Q: The target is the Vibrio phosphorelay protein LuxU: MELINKNKIAHLAQEIGEENVPILLDIFLSELSAYTQKLADQNLPDKIEYLKDISHALKSSAASFGADKLCAKAVDIDSKGKANCIFDEAEEVAAMRALIEETHRCYCHLMD

The starting nanobody, numbered sequentially along its chain, is: EVQLVESGGGLVQAGGSLRLSCVASGITIDGKFLAWYRQPPGNERDWVATIGVITIRYADSVKGRFTVSRDNAKNTLYLQMNSLEPEDTATYYCWDFANKIWGQGTLVTVSS

The predicted pose of the binder on its target:
């Protein structure tokens, strides 16, 4: 499973025009940065609830931009949340933060 | 089955305001990236604004005059257009990135 599926980015460019892809990537990257900042915030009162919320959103956004590893993680968390599974907060938050940060870096290099 | 329907267009004097709506059916907009585009008469479709889950971006030509928002409970995307100019005359479309669906458009005419 690839971190970034470039074919999905190419298909997006075909549908909305190549000139619009950097605009959409900027928005996606801004959301990823906001997610990692919130997950790192020691004052966030319910990190698991936030993790579930962003995973629901990431299922769609990560799929659209070809972030296949991030999408798969988001699907896993969203499914576990809907099944009322118990989360290891520290493990799950750290794993999601690391994957978002890795994904963010990869898109930044792609845009260079 | 999946539809986006724009409304709220009409004839308005320069300096006036309009609010456009885009009602989604067959999908939920919660967690989705959505956009407004516009097509001036005889021209290509131009990007206006994009709303992610937490981030918003605007084309330079509309910054400070247009505001995009969403109401997840009503499954509706909005575009508030203030200080309208004749150059804003266009058919306005909403776009859903995940399902790759355009609405049918609503015509805005700004007279001088």
């Amino acid at each position: 499973m690839e971190l970034i599926n470039k074919n999905k980015i190419a298909h997006l460019a075909q549908e909305i025009g190549e000139e619009n892809v950097p605009i959409l990537l900027d928005i996606f990257l801004s959301e990823l940065s906001a997610y990692t900042q919130k997950l790192a915030d020691q004052n966030l009162p319910d990190k698991i609830e936030y993790l579930k919320d962003i995973s629901h959103a990431l299922k769609s956004s990560a799929a659209s931009f070809g972030a296949d590893k991030l999408c798969a993680k988001a699907v896993d968390i969203d499914s576990k949340g809907k099944a009322n599974c118990i989360f290891d907060e520290a493990e799950e938050v750290a794993a999601m933060r690391a994957l978002i940060e890795e994904t963010h870096r990869c898109y930044c290099h792609l845009m260079d | 089955e999946v539809q986006l329907v724009e409304s709220g267009g009409g004839l308005v004097q320069a300096g006036g305001s309009l609010r456009l709506s885009c009602v989604a059916s067959g999908i939920t907009i919660d967690g989705k990236f959505l956009a407004w585009y516009r097509q001036p008469p005889g021209n290509e479709r131009d990007w206006v604004a994009t709303i992610g889950v937490i981030t918003i971006r605007y084309a330079d030509s509309v910054k400070g005059r247009f505001t995009v928002s969403r109401d997840n409970a009503k499954n509706t995307l909005y575009l508030q257009m203030n200080s309208l100019e004749p150059e804003d005359t266009a058919t306005y479309y909403c776009w859903d990135f995940a399902n790759k669906i355009w609405g049918q458009g609503t015509l805005v005419t700004v007279s001088s």

A: Every structure and every effect on binding described here is computed, not measured.

Q: What does G52K do? The binder's Gly52, in CDR2, only grazes the target's Glu31.

A: The mutant ranks far worse, and the starting design remains the incumbent. No reliable binding arrangement emerges. Lysine might seem a good partner for glutamate, but there is probably no room for it.

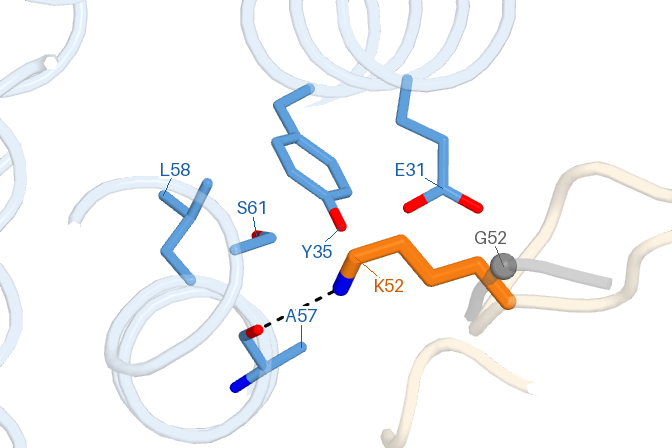
G52K near the target's Glu31, Tyr35 and Ala57, with the old side chain gray, the new one orange and target residues blue. Only one of the repeated predictions is pictured each time, with dashes for its possible hydrogen bonds; a bond that most other predictions lack is treated as absent in the text.

Q: And G31T, in CDR1? The binder's Gly31 brushes the target's Ala57 and Ser60.

A: It ranks about the same and is not kept. Threonine rests against the target's His56 and Ala57, while the binder's Lys32 loses contact with Ser60. The gain and loss may cancel.

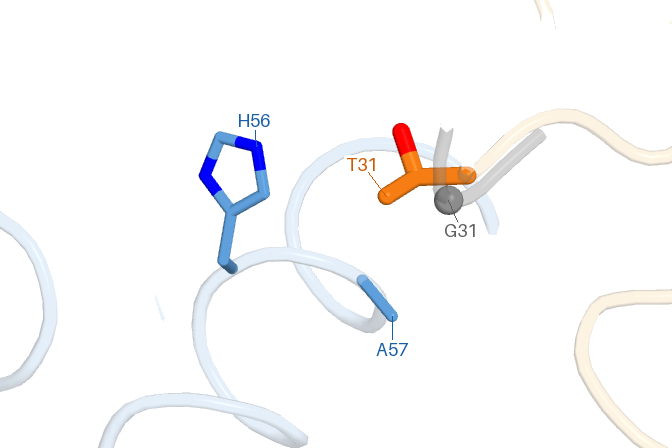
G31T beside the target's His56 and Ala57.

Q: Next is T55L, in CDR2. Thr55 lies against the target's Ser30 and Glu31, hydrogen-bonding to Glu31 through both backbone and side chain.

A: The modelled interface improves, making this the incumbent. Leucine gives up the side-chain bond but keeps the other contacts, and the binder's Tyr37 now meets the target's Ile16. Nonpolar bulk seems more useful here than a hydroxyl.

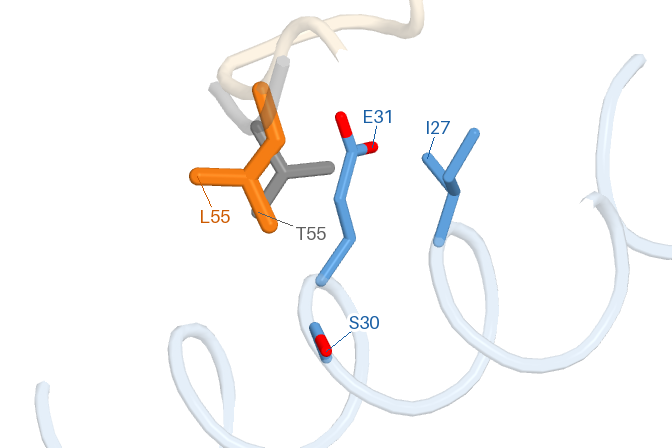
T55L with the target's Ile27, Ser30 and Glu31.

Q: What about G52Y, at the glycine that skims the target's Glu31?

A: The modelled interface deteriorates sharply, so glycine stays. The nanobody adopts a different pose, with the tyrosine against the target's Leu12 and Leu24. As with lysine, the original arrangement apparently cannot accommodate a large side chain.

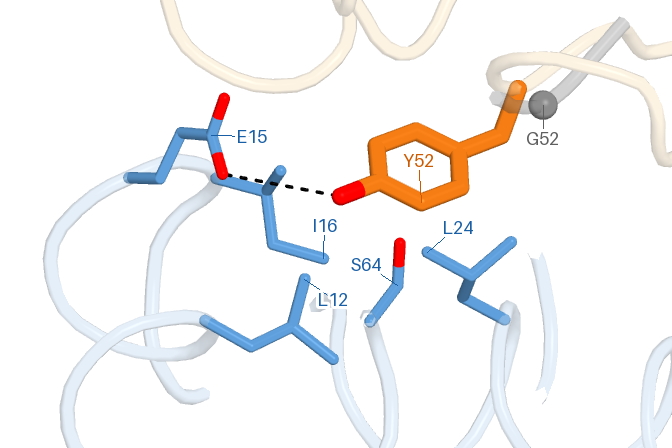
G52Y near the target's Leu12 and Leu24, with the old binder superimposed on the new pose.

Q: In CDR3, Lys100 leans on the target's Glu15. How does K100Q fare?

A: The ranking holds steady, and lysine stays. Glutamine touches and hydrogen-bonds to the target's His11 instead, suggesting that a positive charge is dispensable here.

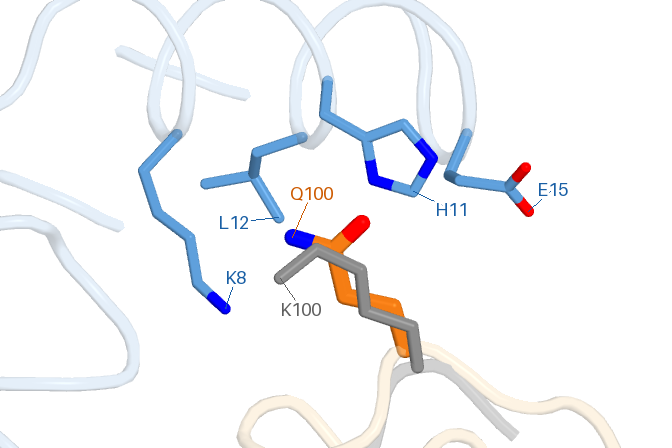
K100Q with the target's His11 and Glu15.

Q: Val53, in CDR2, contacts the target's Ala57 and makes a backbone hydrogen bond to Glu31. What follows from V53T?

A: The mutant ranks level with the incumbent and is set aside. Threonine keeps both contacts and adds hydrogen bonds to the target's Glu31 and Tyr35. These may only repay the cost of taking polar groups out of water.

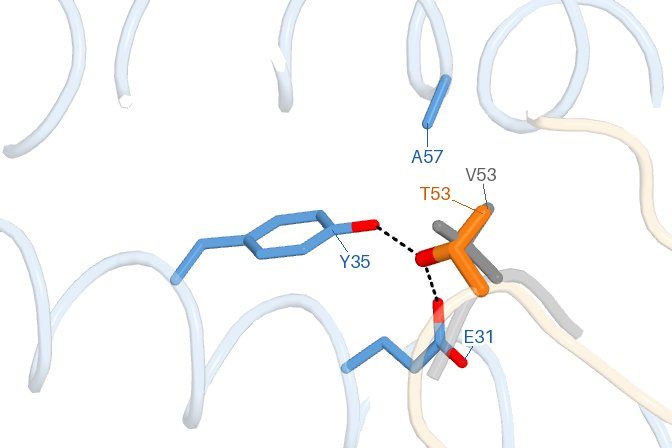
V53T with the target's Glu31, Tyr35 and Ala57.

Q: And L55I? Leu55 covers the target's Ser30 and Glu31, with a backbone bond to the latter.

A: There is no real difference, so leucine stays. Isoleucine makes the same contacts, and either nonpolar shape seems to serve. The binder's Tyr37 and Val53 lose touch with the target's Ile16 and Ala57, respectively, at no evident cost.

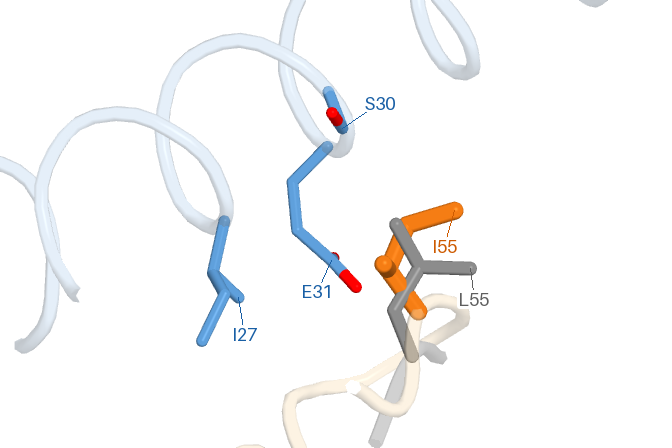
L55I beside the target's Ser30 and Glu31.

Q: What does V53I do, where valine meets the target's Ala57 and bonds to Glu31 through its backbone?

A: The modelled interface is essentially unchanged, and valine stays. Isoleucine reproduces those contacts, its extra carbon apparently finding nothing new.

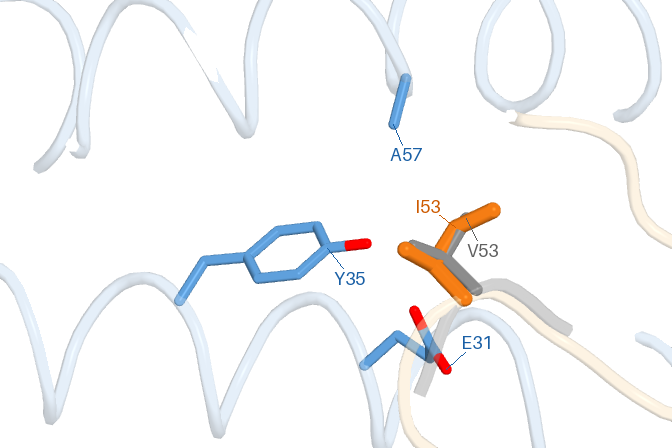
V53I with the target's Glu31 and Ala57.

Q: How about K100R, at the lysine resting on the target's Glu15?

A: It ranks much the same and is not carried forward. Arginine forms a salt bridge with Glu15, touches the target's Leu12 and hydrogen-bonds to the backbone of Ser64. The contacts alone do not explain why this brings no gain.

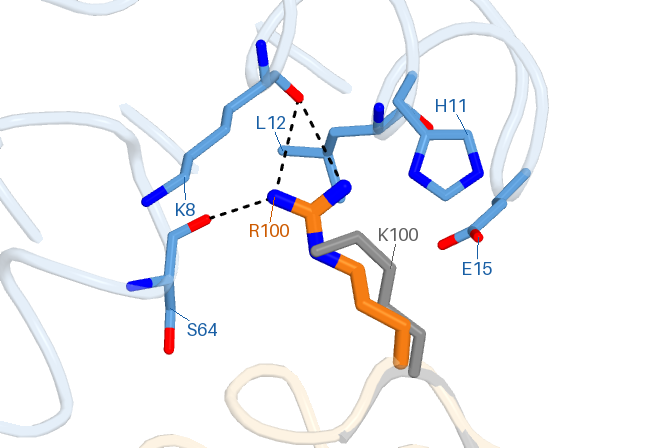
K100R with the target's Leu12, Glu15 and Ser64.

Q: Phe33, in CDR1, sits among the target's Ile27, Phe28, Glu31, Ser61 and Phe65. What happens with F33Y?

A: This mutant ranks better and becomes the incumbent. Tyrosine keeps all those contacts and adds a hydrogen bond to Glu31. The ring probably holds the hydroxyl in position, so the bond comes without sacrificing packing.

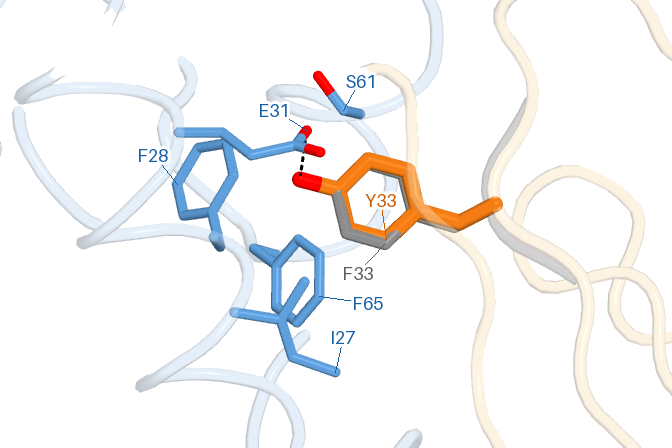
F33Y among the target's Ile27, Phe28, Glu31, Ser61 and Phe65.

Q: L55T restores the original threonine, where leucine lies over the target's Ser30 and Glu31. With what result?

A: The modelled interface deteriorates, and leucine is retained. Threonine regains its side-chain bond to Glu31 and touches the target's Ile27, but leaves Ser30. This again suggests a preference for a larger nonpolar residue.

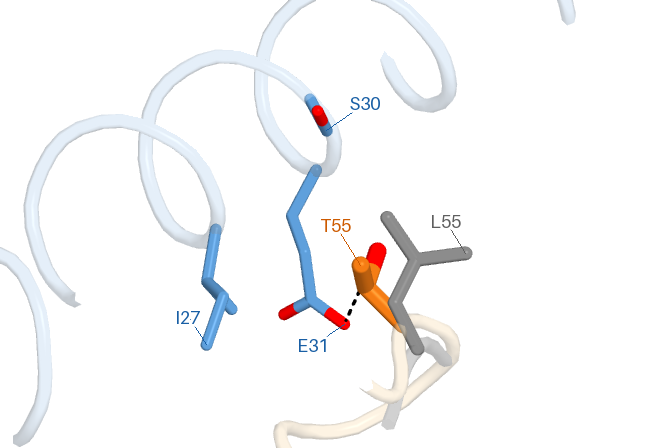
L55T with the target's Ile27, Ser30 and Glu31.

Q: And I54T? Ile54, in CDR2, presses against the target's Glu31 and Tyr35 and bonds to Glu31 through its backbone.

A: It ranks worse, so isoleucine stays. Threonine keeps only the backbone bond. The binder's Val53 now leans on Glu31, but that seemingly cannot replace the lost nonpolar contact with Glu31 and Tyr35.

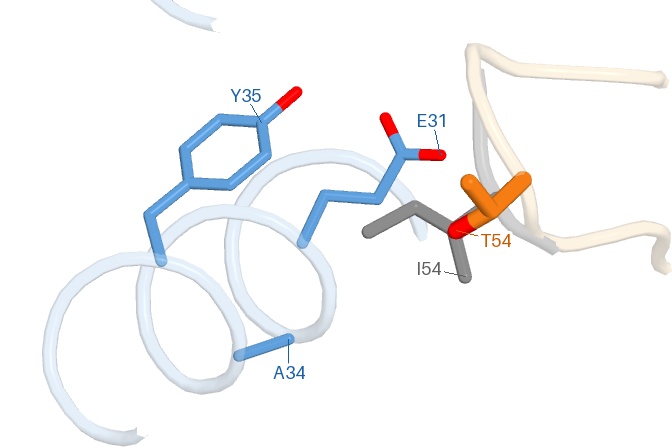
I54T near the target's Glu31, Ala34 and Tyr35.

Q: What does K100Q do in the present incumbent, where Lys100 lies against the target's His11?

A: Again the ranking hardly moves, and lysine stays. Glutamine touches and hydrogen-bonds to His11, while the binder's Ala98 gains a backbone bond to the target's Ser64. The position appears tolerant of long polar side chains.

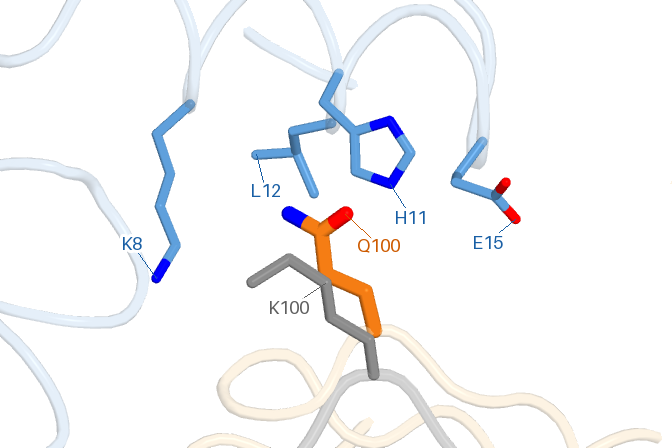
K100Q beside the target's His11, Leu12 and Glu15.

Q: Arg57, in CDR2, forms a salt bridge with the target's Asp26, contacts Ile27 and hydrogen-bonds to Ser30. What about R57Y?

A: The modelled interface deteriorates, and arginine is kept. Tyrosine preserves the Ile27 contact and the Ser30 bond, so the missing charge pairing with Asp26 is the likely cause.

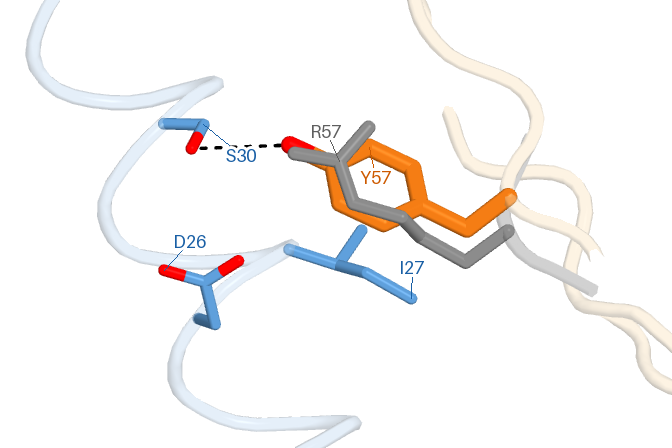
R57Y with the target's Asp26, Ile27 and Ser30.

Q: Ala98, in CDR3, makes only glancing contact with the target's Ser60 and Ser64. How does A98S compare?

A: It ranks on a par, leaving alanine in place. Serine hydrogen-bonds to Ser60, perhaps merely replacing a bond to water.

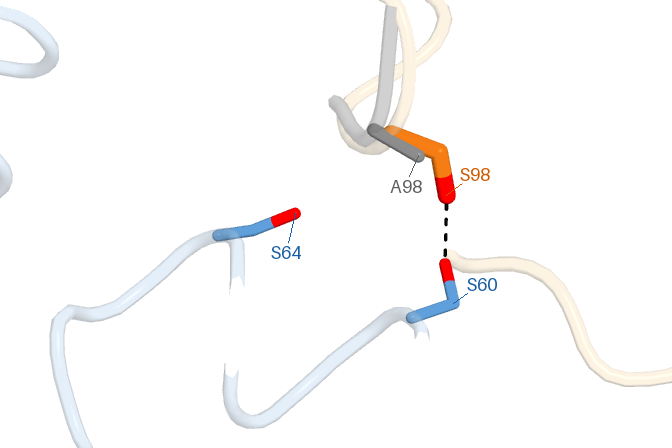
A98S near the target's Ser60 and Ser64.

Q: And F97A, also in CDR3? Phe97 rests against the target's Leu12 and Leu24.

A: The modelled interface improves, and the mutant takes over as incumbent. Alanine just skims the target's Ser64 and Phe65, but other binder residues gain contacts: Trp95 reaches Leu24, Trp102 meets Ile16, and Ala98 makes a backbone bond to Ser64. The binder's Thr50 loses Leu24. Removing the ring plausibly lets its neighbours settle closer.

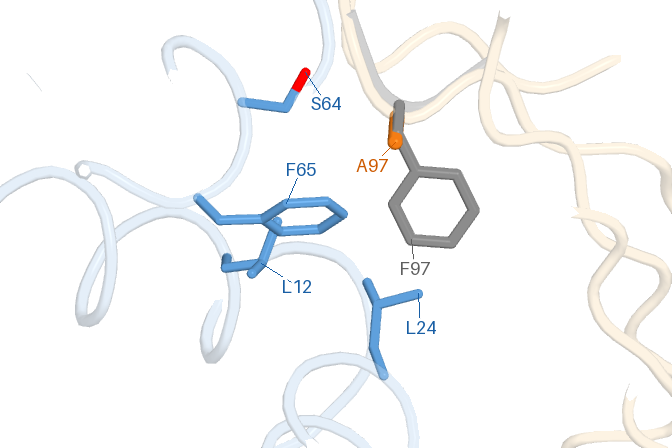
F97A with the target's Leu12, Leu24, Ser64 and Phe65.

Q: What about G31A, at the binder glycine that now grazes the target's Ala57?

A: The ranking is effectively unchanged, so glycine stays. The added methyl sits against Ala57, but like threonine it seems to fit without helping.

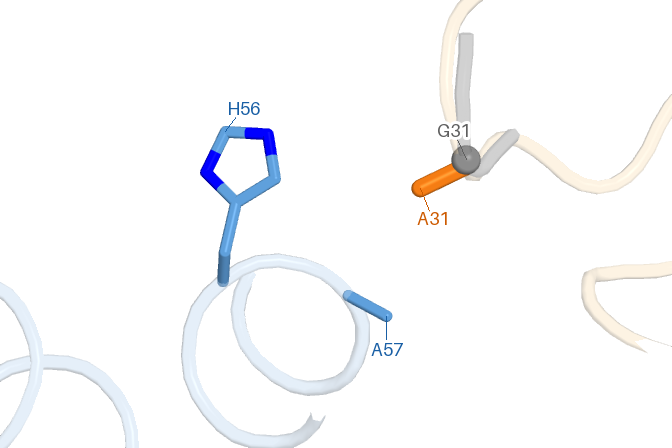
G31A beside the target's His56 and Ala57.

Q: Which design is best overall?

A: The one carrying T55L, F33Y and F97A. It ranks far better than the start, and its interface is predicted with confidence.

Its sequence is: EVQLVESGGGLVQAGGSLRLSCVASGITIDGKYLAWYRQPPGNERDWVATIGVILIRYADSVKGRFTVSRDNAKNTLYLQMNSLEPEDTATYYCWDAANKIWGQGTLVTVSS

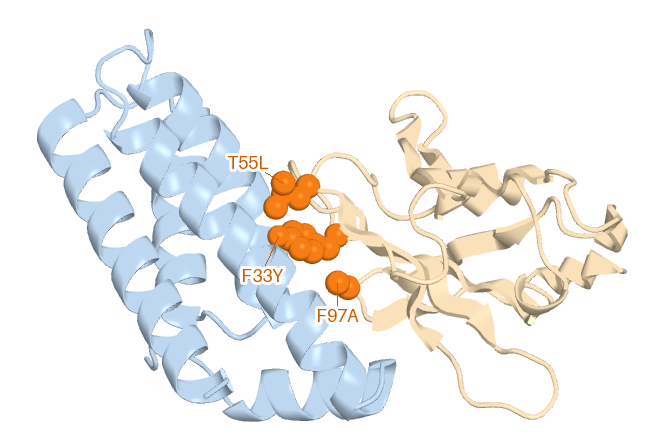
The final complex, with the target pale blue, the binder pale orange and the side chains that differ from the start as orange spheres.

Q: What does this target want from a binder?

A: The predictions favor a binder organized around the target's Glu31. The backbone of binder residues 53 to 55 hydrogen-bonds to it, as does Tyr33, whose ring also contacts the target's Phe28, Ser61 and Phe65. Sizeable nonpolar side chains suit the neighbouring positions: isoleucine at 54, and leucine or isoleucine at 55. Arginine is preferred to tyrosine at 57, although the final model shows it touching only the target's Ile27, without the salt bridge.

The target's hydrophobic patch of Leu12, Ile16, Ile23 and Leu24 is covered by the binder's aromatic Tyr37, Trp47, Trp95 and Trp102, and the predictions favor a small residue nearby at 97. Binder positions 31, 53, 98 and 100 tolerate the changes tried, but extra hydrogen bonds there bring no predicted gain. The models argue against large side chains in place of the binder's Gly52, and against threonine at 54 or 55.